# Design review of a minibinder against a bacterial glycosyltransferase

A tryptophan on one of the target's helices, its broad indole ring lying among leucines and other aromatic side chains, was the landmark of this largely hydrophobic site. The target was a bacterial glycosyltransferase, or possibly one domain of it, and the binder had 71 residues. Every complex described here was modelled, and every binding outcome was predicted from those models rather than measured.

Target sequence: MHKKVDVIGAPINLFDWEGVITKISEWAELRQSKVVCICNAHSLVTAKRSLSFARIIRRADLATPDGMPVAWMLGFMTGNRPKRISGPDLMLRYCRHAAASEQSIYLYGGSQATLDSLVVALQRQFPGLIIAGFYSPPFRELTTEEADAVVDAINSSGANVVWVGLGCPKQELWMSENYGRVNAVMIGVGAAFDYHAGTLRRAPVWMQNCGLEWLYRLANEPRRLWKRYLVTNTLFIWYSARQLLSI

Starting binder: MTEEQKLFLRAFLKAFEPAVKFVEKIEEDDDEDDDDDDDDDDDDDDGPFTERVIPAFNFQFIFFFLLLYLQ

That tryptophan, target W214, faced the binder's second helix, as did target W72. The binder's first helix ran along the target from K227 to L245, and a long acidic loop joined the two binder helices. A script chose the substitutions, making them each time in the best design so far.

Trial 1. The binder received L13→M in its first helix and F61→L in its second. L13 had rested against target W238, A241, R242 and L245, and F61 against W214 and L215. With the pair in place, the target was predicted to be engaged better than by the starting design, and both were carried forward. M13 let go of target L245 and L61 of L215, while binder F57 and Q60 reached target Y229 and binder F64 reached F236. A smaller residue at 61 may have let the second helix settle closer, but neither substitution was tested alone.

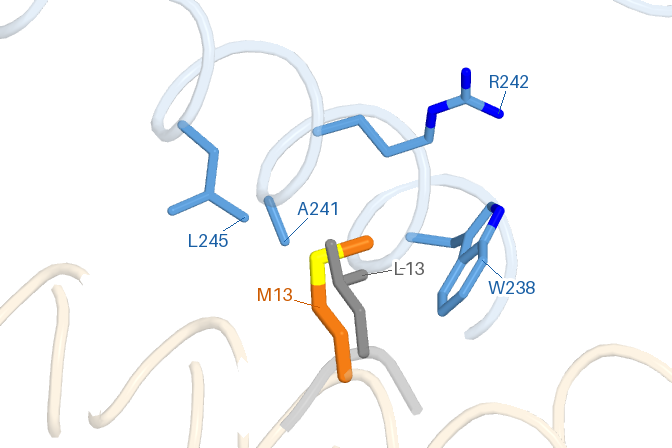
L13→M beside target W238, A241, R242 and L245, with the old side chain gray, the new one orange and target residues blue. Each close-up shows one of several predicted models, with close polar atoms joined by dashes; the discussion ignores those that don't recur across predictions.

Trial 2. F49→M and L61→K replaced second-helix residues that lay against target W226 and W214, respectively. As far as predicted binding went, the pair was detrimental and was dropped. Neither new side chain held a lasting contact, the binder shifted, and its V53 came away from target W226 and L230. A charged lysine probably suited the hydrophobic surroundings of W214 poorly, though losing the ring at 49 could also have mattered.

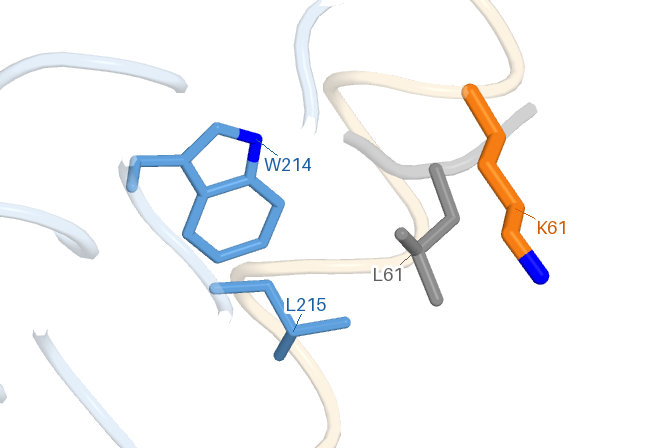
L61→K with target W214 and L215.

Trial 3. D41→H changed a residue in the binder's acidic loop that only grazed target R223. It was best thought of as neutral for predicted binding, and it was not kept. The histidine found no stable partner, which suggested that the aspartate's brush with the arginine had contributed little.

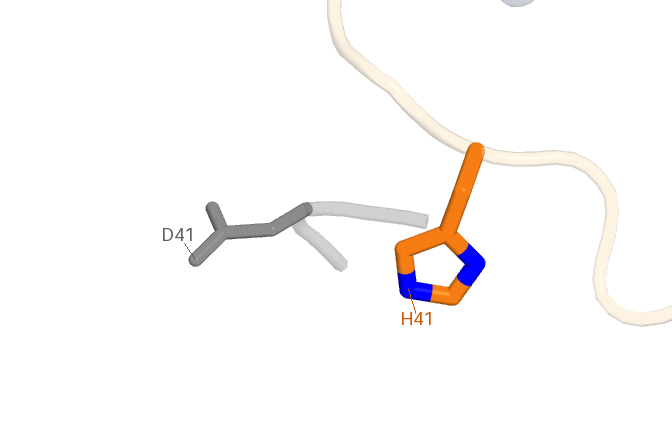
D41→H, with the old binder laid onto the new pose and no target residue near enough to draw.

Trial 4. L70→F altered the end of the binder's second helix, where the leucine had touched target F76. The short version: likely better binding, and this became the best design so far. F70 still met F76, binder Q71 joined it there, and binder K6 gained a hydrogen bond to the backbone of target I247. The broader aromatic face probably fitted F76 better and steadied this end of the interface.

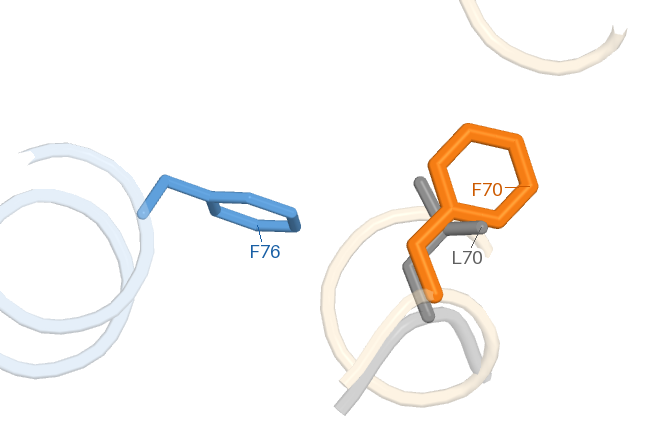
L70→F with target F76.

Trial 5. D30→S was combined with F64→Y. In the binder's loop, D30 had formed a salt bridge with target K227, while F64, in the second helix, had sat among target P69, W214, N233, F236 and I237. When it came to this pair, modelled binding got worse, and neither was retained. S30 lost the salt bridge, whereas Y64 kept the old neighbours, added target W72 and hydrogen-bonded to N233. The missing charge pair, or the cost of burying a hydroxyl, may have outweighed those additions.

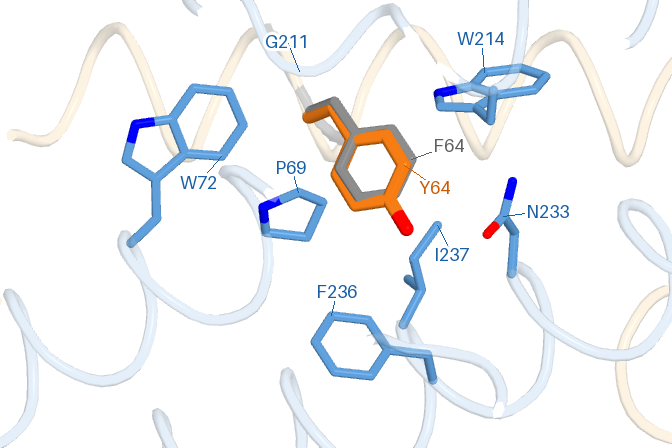
F64→Y among target P69, W72, W214, N233, F236 and I237.

Trial 6. V23→Y and F64→I changed both binder helices. V23 had nestled against target L230, V231, T234 and L235, and F64 had occupied the pocket lined by P69, W214 and I237. The pair likely disfavored complex formation and was set aside. Y23 reached only L230 and V231, and I64 had no lasting contact. The binder moved, gaining a salt bridge from its D46 to target K227 but losing hydrophobic contacts made by its M1, L9 and F12. Tyrosine may have been too bulky for its position, or isoleucine too short for the pocket.

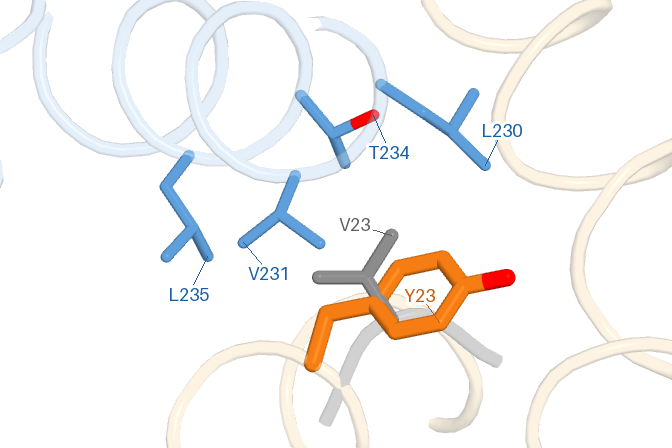
V23→Y with target L230, V231, T234 and L235.

Trial 7. F16→L replaced a first-helix ring that had lain over target T234 and I237. With leucine in place, the target was predicted to be engaged far worse than by the best design so far, so F16 stayed. L16 touched I237 and W238 in a displaced binder, whose V20 left target T234 and whose K6 lost its hydrogen bond to I247. Hydrophobicity alone was apparently insufficient, and the ring's size and flat shape probably helped seat the helix.

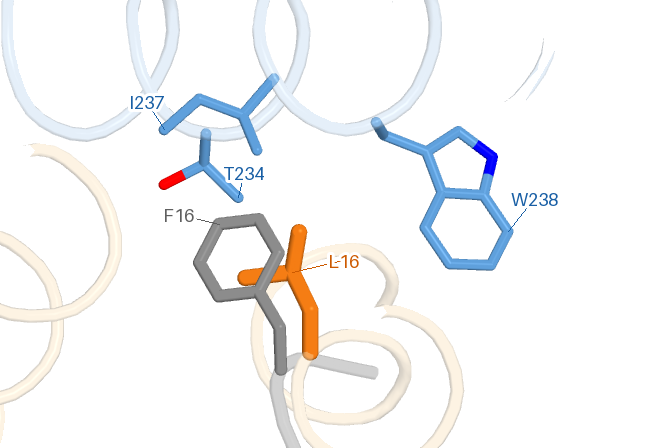
F16→L with target T234, I237 and W238.

Trial 8. K6→T and L68→Y lay near opposite ends of the binder chain. K6 had leaned on target L245 and hydrogen-bonded to the I247 backbone, and L68 had touched W72. For computed binding, the combination was detrimental, and it was discarded. T6 merely brushed L245 and made no such bond, while Y68 stayed on W72 and binder Q71 left target F76. Losing the lysine's reach was a plausible cause, although the larger tyrosine could not be cleared.

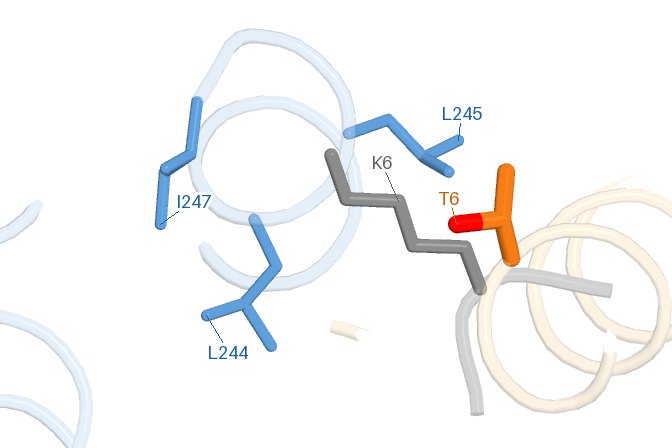
K6→T with target L244, L245 and I247.

Trial 9. V53→I and F57→A fell on successive turns of the binder's second helix. V53 had contacted target W226 and L230, and F57 had spanned W214, L218, W226, Y229 and L230. The pair amounted to a large downgrade in predicted binding and was not adopted. A57 retained only L230, I53 skimmed L218 and W226, and the binder sat in a different orientation. Removing the ring probably emptied a hydrophobic pocket, though the isoleucine's share was not separated.

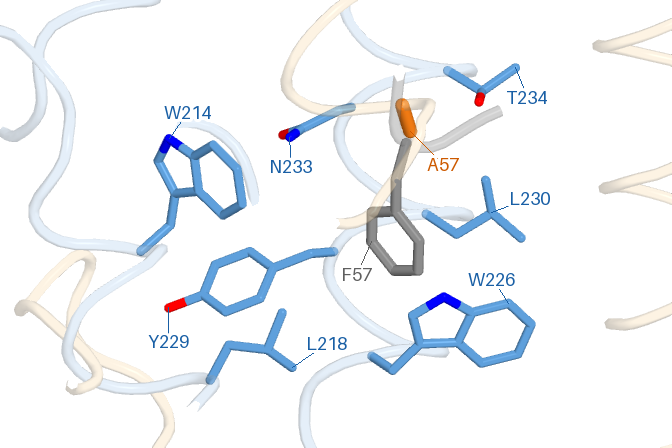
F57→A among target W214, L218, W226, Y229 and L230.

Trial 10. E27→D accompanied F64→P. Binder E27, in the first helix, had touched target V231 and formed a salt bridge with target R49, while F64 had filled its pocket beside W214. In short, binding was likely far worse, and both were rejected. D27 preserved the salt bridge, but P64 touched only target W72, binder L68 left W72, and binder Q60 lost its bond to the Y229 backbone. Proline lacks both an aromatic ring and a backbone amide hydrogen, so it may have vacated the pocket and distorted the helix.

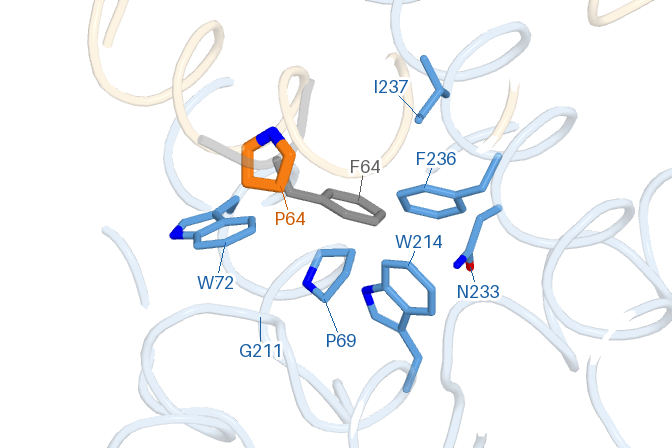
F64→P among target P69, W72, W214, N233, F236 and I237.

Trial 11. D38→E lengthened a binder loop residue that had no regular partner on the target. Here, predicted binding stayed where it was, and D38 remained. The glutamate was equally unengaged, as seemed reasonable for a change that preserved charge away from the interface.

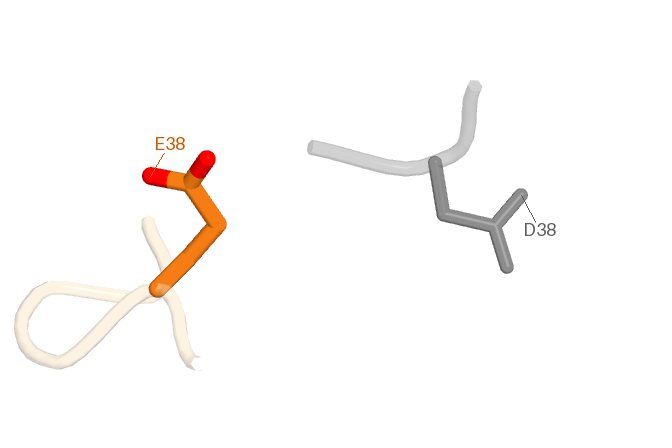
D38→E, with the old binder overlaid on the new pose and no target residue within drawing range.

Trial 12. Q60→V and F70→E both altered the binder's second helix. Q60 had hydrogen-bonded to target N233 and T234 and to the backbone of Y229 and L230, and F70 had rested on F76. Together they likely disfavored complex formation strongly, and neither went forward. V60 touched only target I237, E70 disengaged, and the binder slid, bringing its N58 onto W214. Valine could not replace the glutamine's side-chain hydrogen bonds, and glutamate offered a charge to a nonpolar ring, so either might have driven the decline.

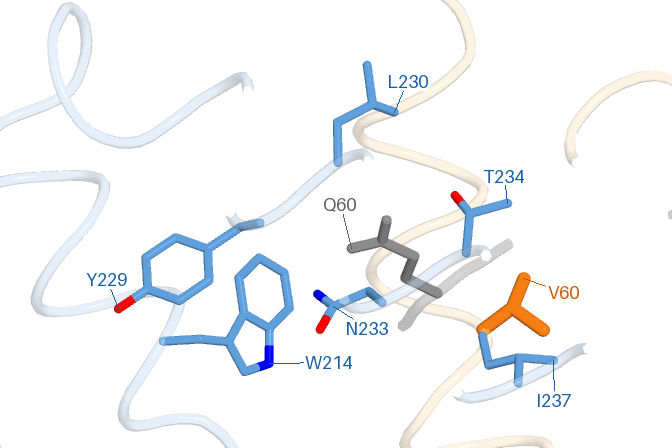
Q60→V with target Y229, L230, N233, T234 and I237.

Trial 13. D44→E changed another aspartate in the binder's loop, one with no persistent target contact. With it in place, the modelled target was engaged about as well as by the best design so far, which was left unchanged. E44 also stayed free of the target, so its extra methylene presumably had nothing to act on.

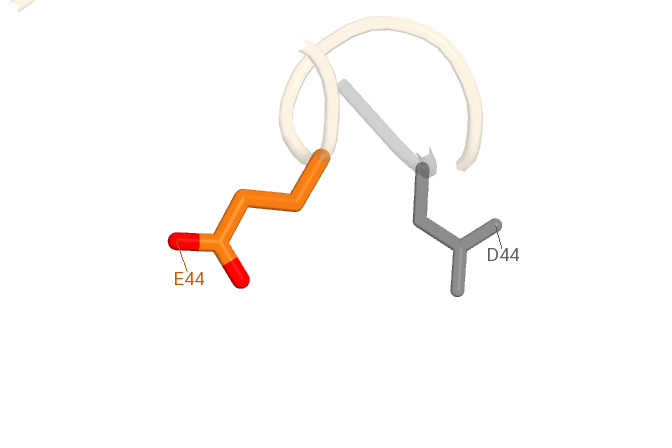
D44→E, with no target residue close enough to show.

Trial 14. L61→I and L67→M replaced second-helix leucines, the former against target W214 and the latter against W72 and F76. As far as predicted binding went, the pair was beneficial, and it became the best design so far. I61 stayed on W214, and M67 extended to target L244 while keeping its old partners. Binder Q60 gained W214 and binder F65 gained L212, though F64 lost target F236. Methionine's flexible reach and isoleucine's different branching may each have refined the fit.

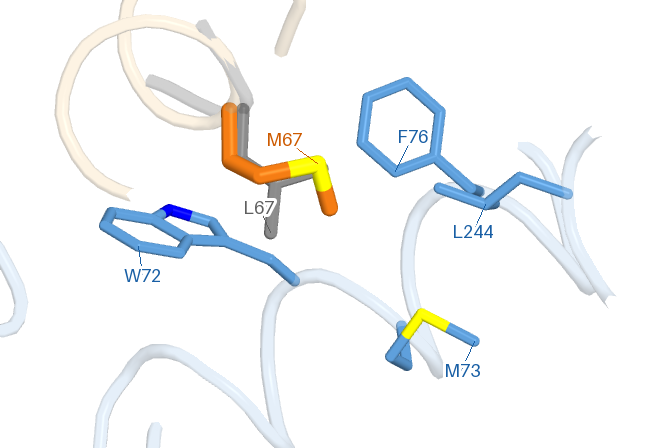
L67→M with target W72, M73, F76 and L244.

Trial 15. V23→A trimmed the first-helix valine that contacted target L230, V231, T234 and L235. It could be regarded as neutral for predicted binding, and the valine was kept. A23 touched only T234, while binder F22 picked up target L230 and binder V53 lost it. The neighbouring phenylalanine may have compensated, or the valine's contacts may have been worth less than their spread implied.

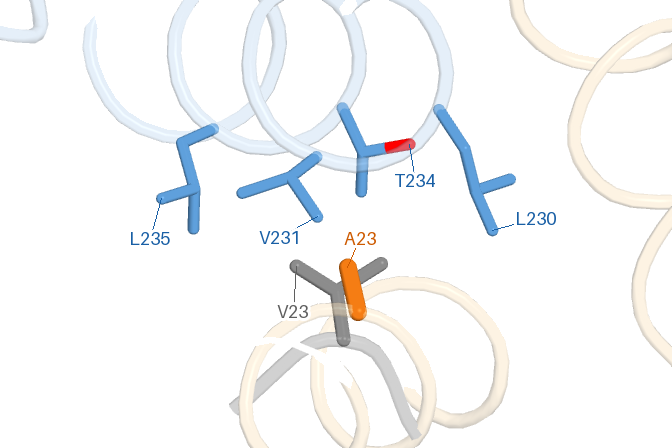
V23→A with target L230, V231, T234 and L235.

Trial 16. M13→F came with Q71→V. Binder M13 had lain against target W238, A241 and R242, while the terminal Q71 had only skirted F76 and R81. The short version for this pair: likely much worse binding, so it was abandoned. F13 added target L245, and V71 met W72, F76 and R81, with a backbone hydrogen bond to R81. Binder K6 came off target L245 and binder F65 off L212, but the contacts did not explain so large a decline.

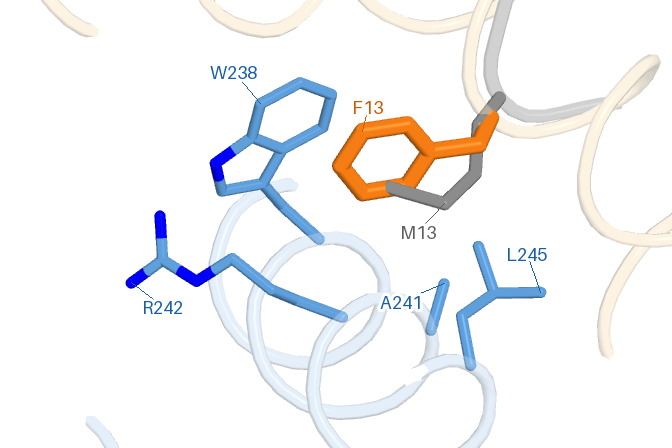
M13→F with target W238, A241, R242 and L245.

Trial 17. F64→M and L68→V changed adjacent turns of the binder's second helix. F64 by now touched target P69, W72, W214, N233 and I237, and L68 touched W72 and C210. When it came to these substitutions, computed binding got worse, and they were not kept. M64 exchanged W214 and N233 for G211 and L212, V68 lost C210, and binder F65 left L212. Methionine probably stood in poorly for a ring against W214, although the shorter valine may have contributed.

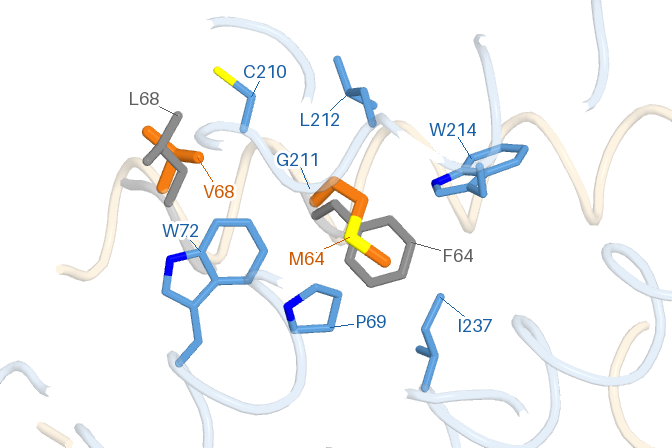
F64→M and L68→V with target P69, W72, C210, G211, L212, W214 and I237.

Trial 18. M1→F and F12→Y altered the binder's first residue, which touched target F76 and L244, and a first-helix ring that lay on I237. The pair likely disfavored complex formation by a wide margin and was dropped. Both new residues kept the same partners, yet the binder shifted and its F16 left target T234 and I237. Added bulk at the terminus or a hydroxyl in nonpolar surroundings might have unseated the helix, but the direct contacts did not settle the cause.

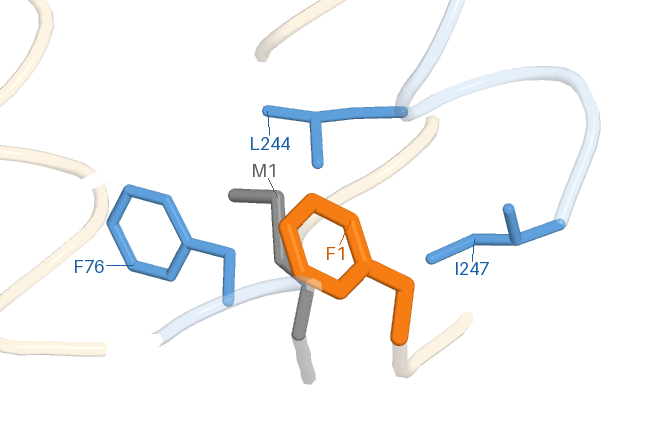
M1→F with target F76, L244 and I247.

The best design overall came from trial 14 and differed from the start by L13→M, F61→I, L67→M and L70→F. It was predicted to bind far better than the starting binder, and its interface was modelled with confidence.

Final binder: MTEEQKLFLRAFMKAFEPAVKFVEKIEEDDDEDDDDDDDDDDDDDDGPFTERVIPAFNFQIIFFFLMLYFQ

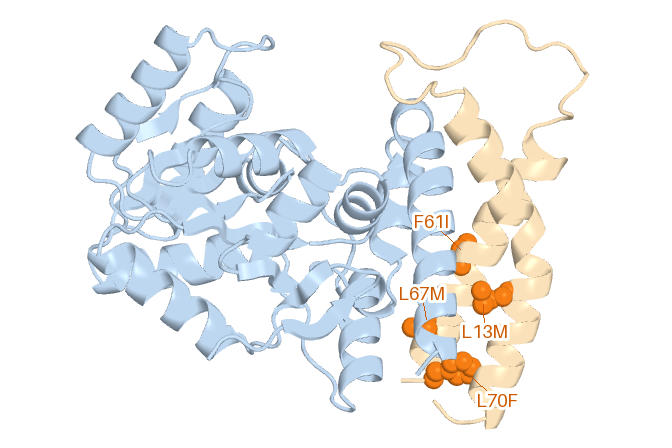
The whole final complex, with the target pale blue, the binder pale orange and the side chains that differ from the start as orange spheres.

For this target, the predictions favored hydrophobic helical faces surrounding a polar anchor, binder Q60, whose amide bonded to target N233, T234 and the nearby backbone. They favored phenylalanine at binder position 16 over target T234 and I237, at 57 between W214 and W226, at 64 between P69 and W214, and at 70 against F76. The evidence at 16 and 70 came from single substitutions, whereas that at 57, 60 and 64 came from pairs. Around this core, the preferred combinations placed flexible methionines at binder positions 13 and 67 and a branched aliphatic residue at 61, and retained K6 and L68. Binder position 23 tolerated alanine, and the changes at loop positions 38, 41 and 44 made little predicted difference. The models argued against removing the core rings or the Q60 amide and, less certainly, against charge at 61 or 70, proline in the second helix, and bulkier aromatic residues at 1, 12, 13 or 23.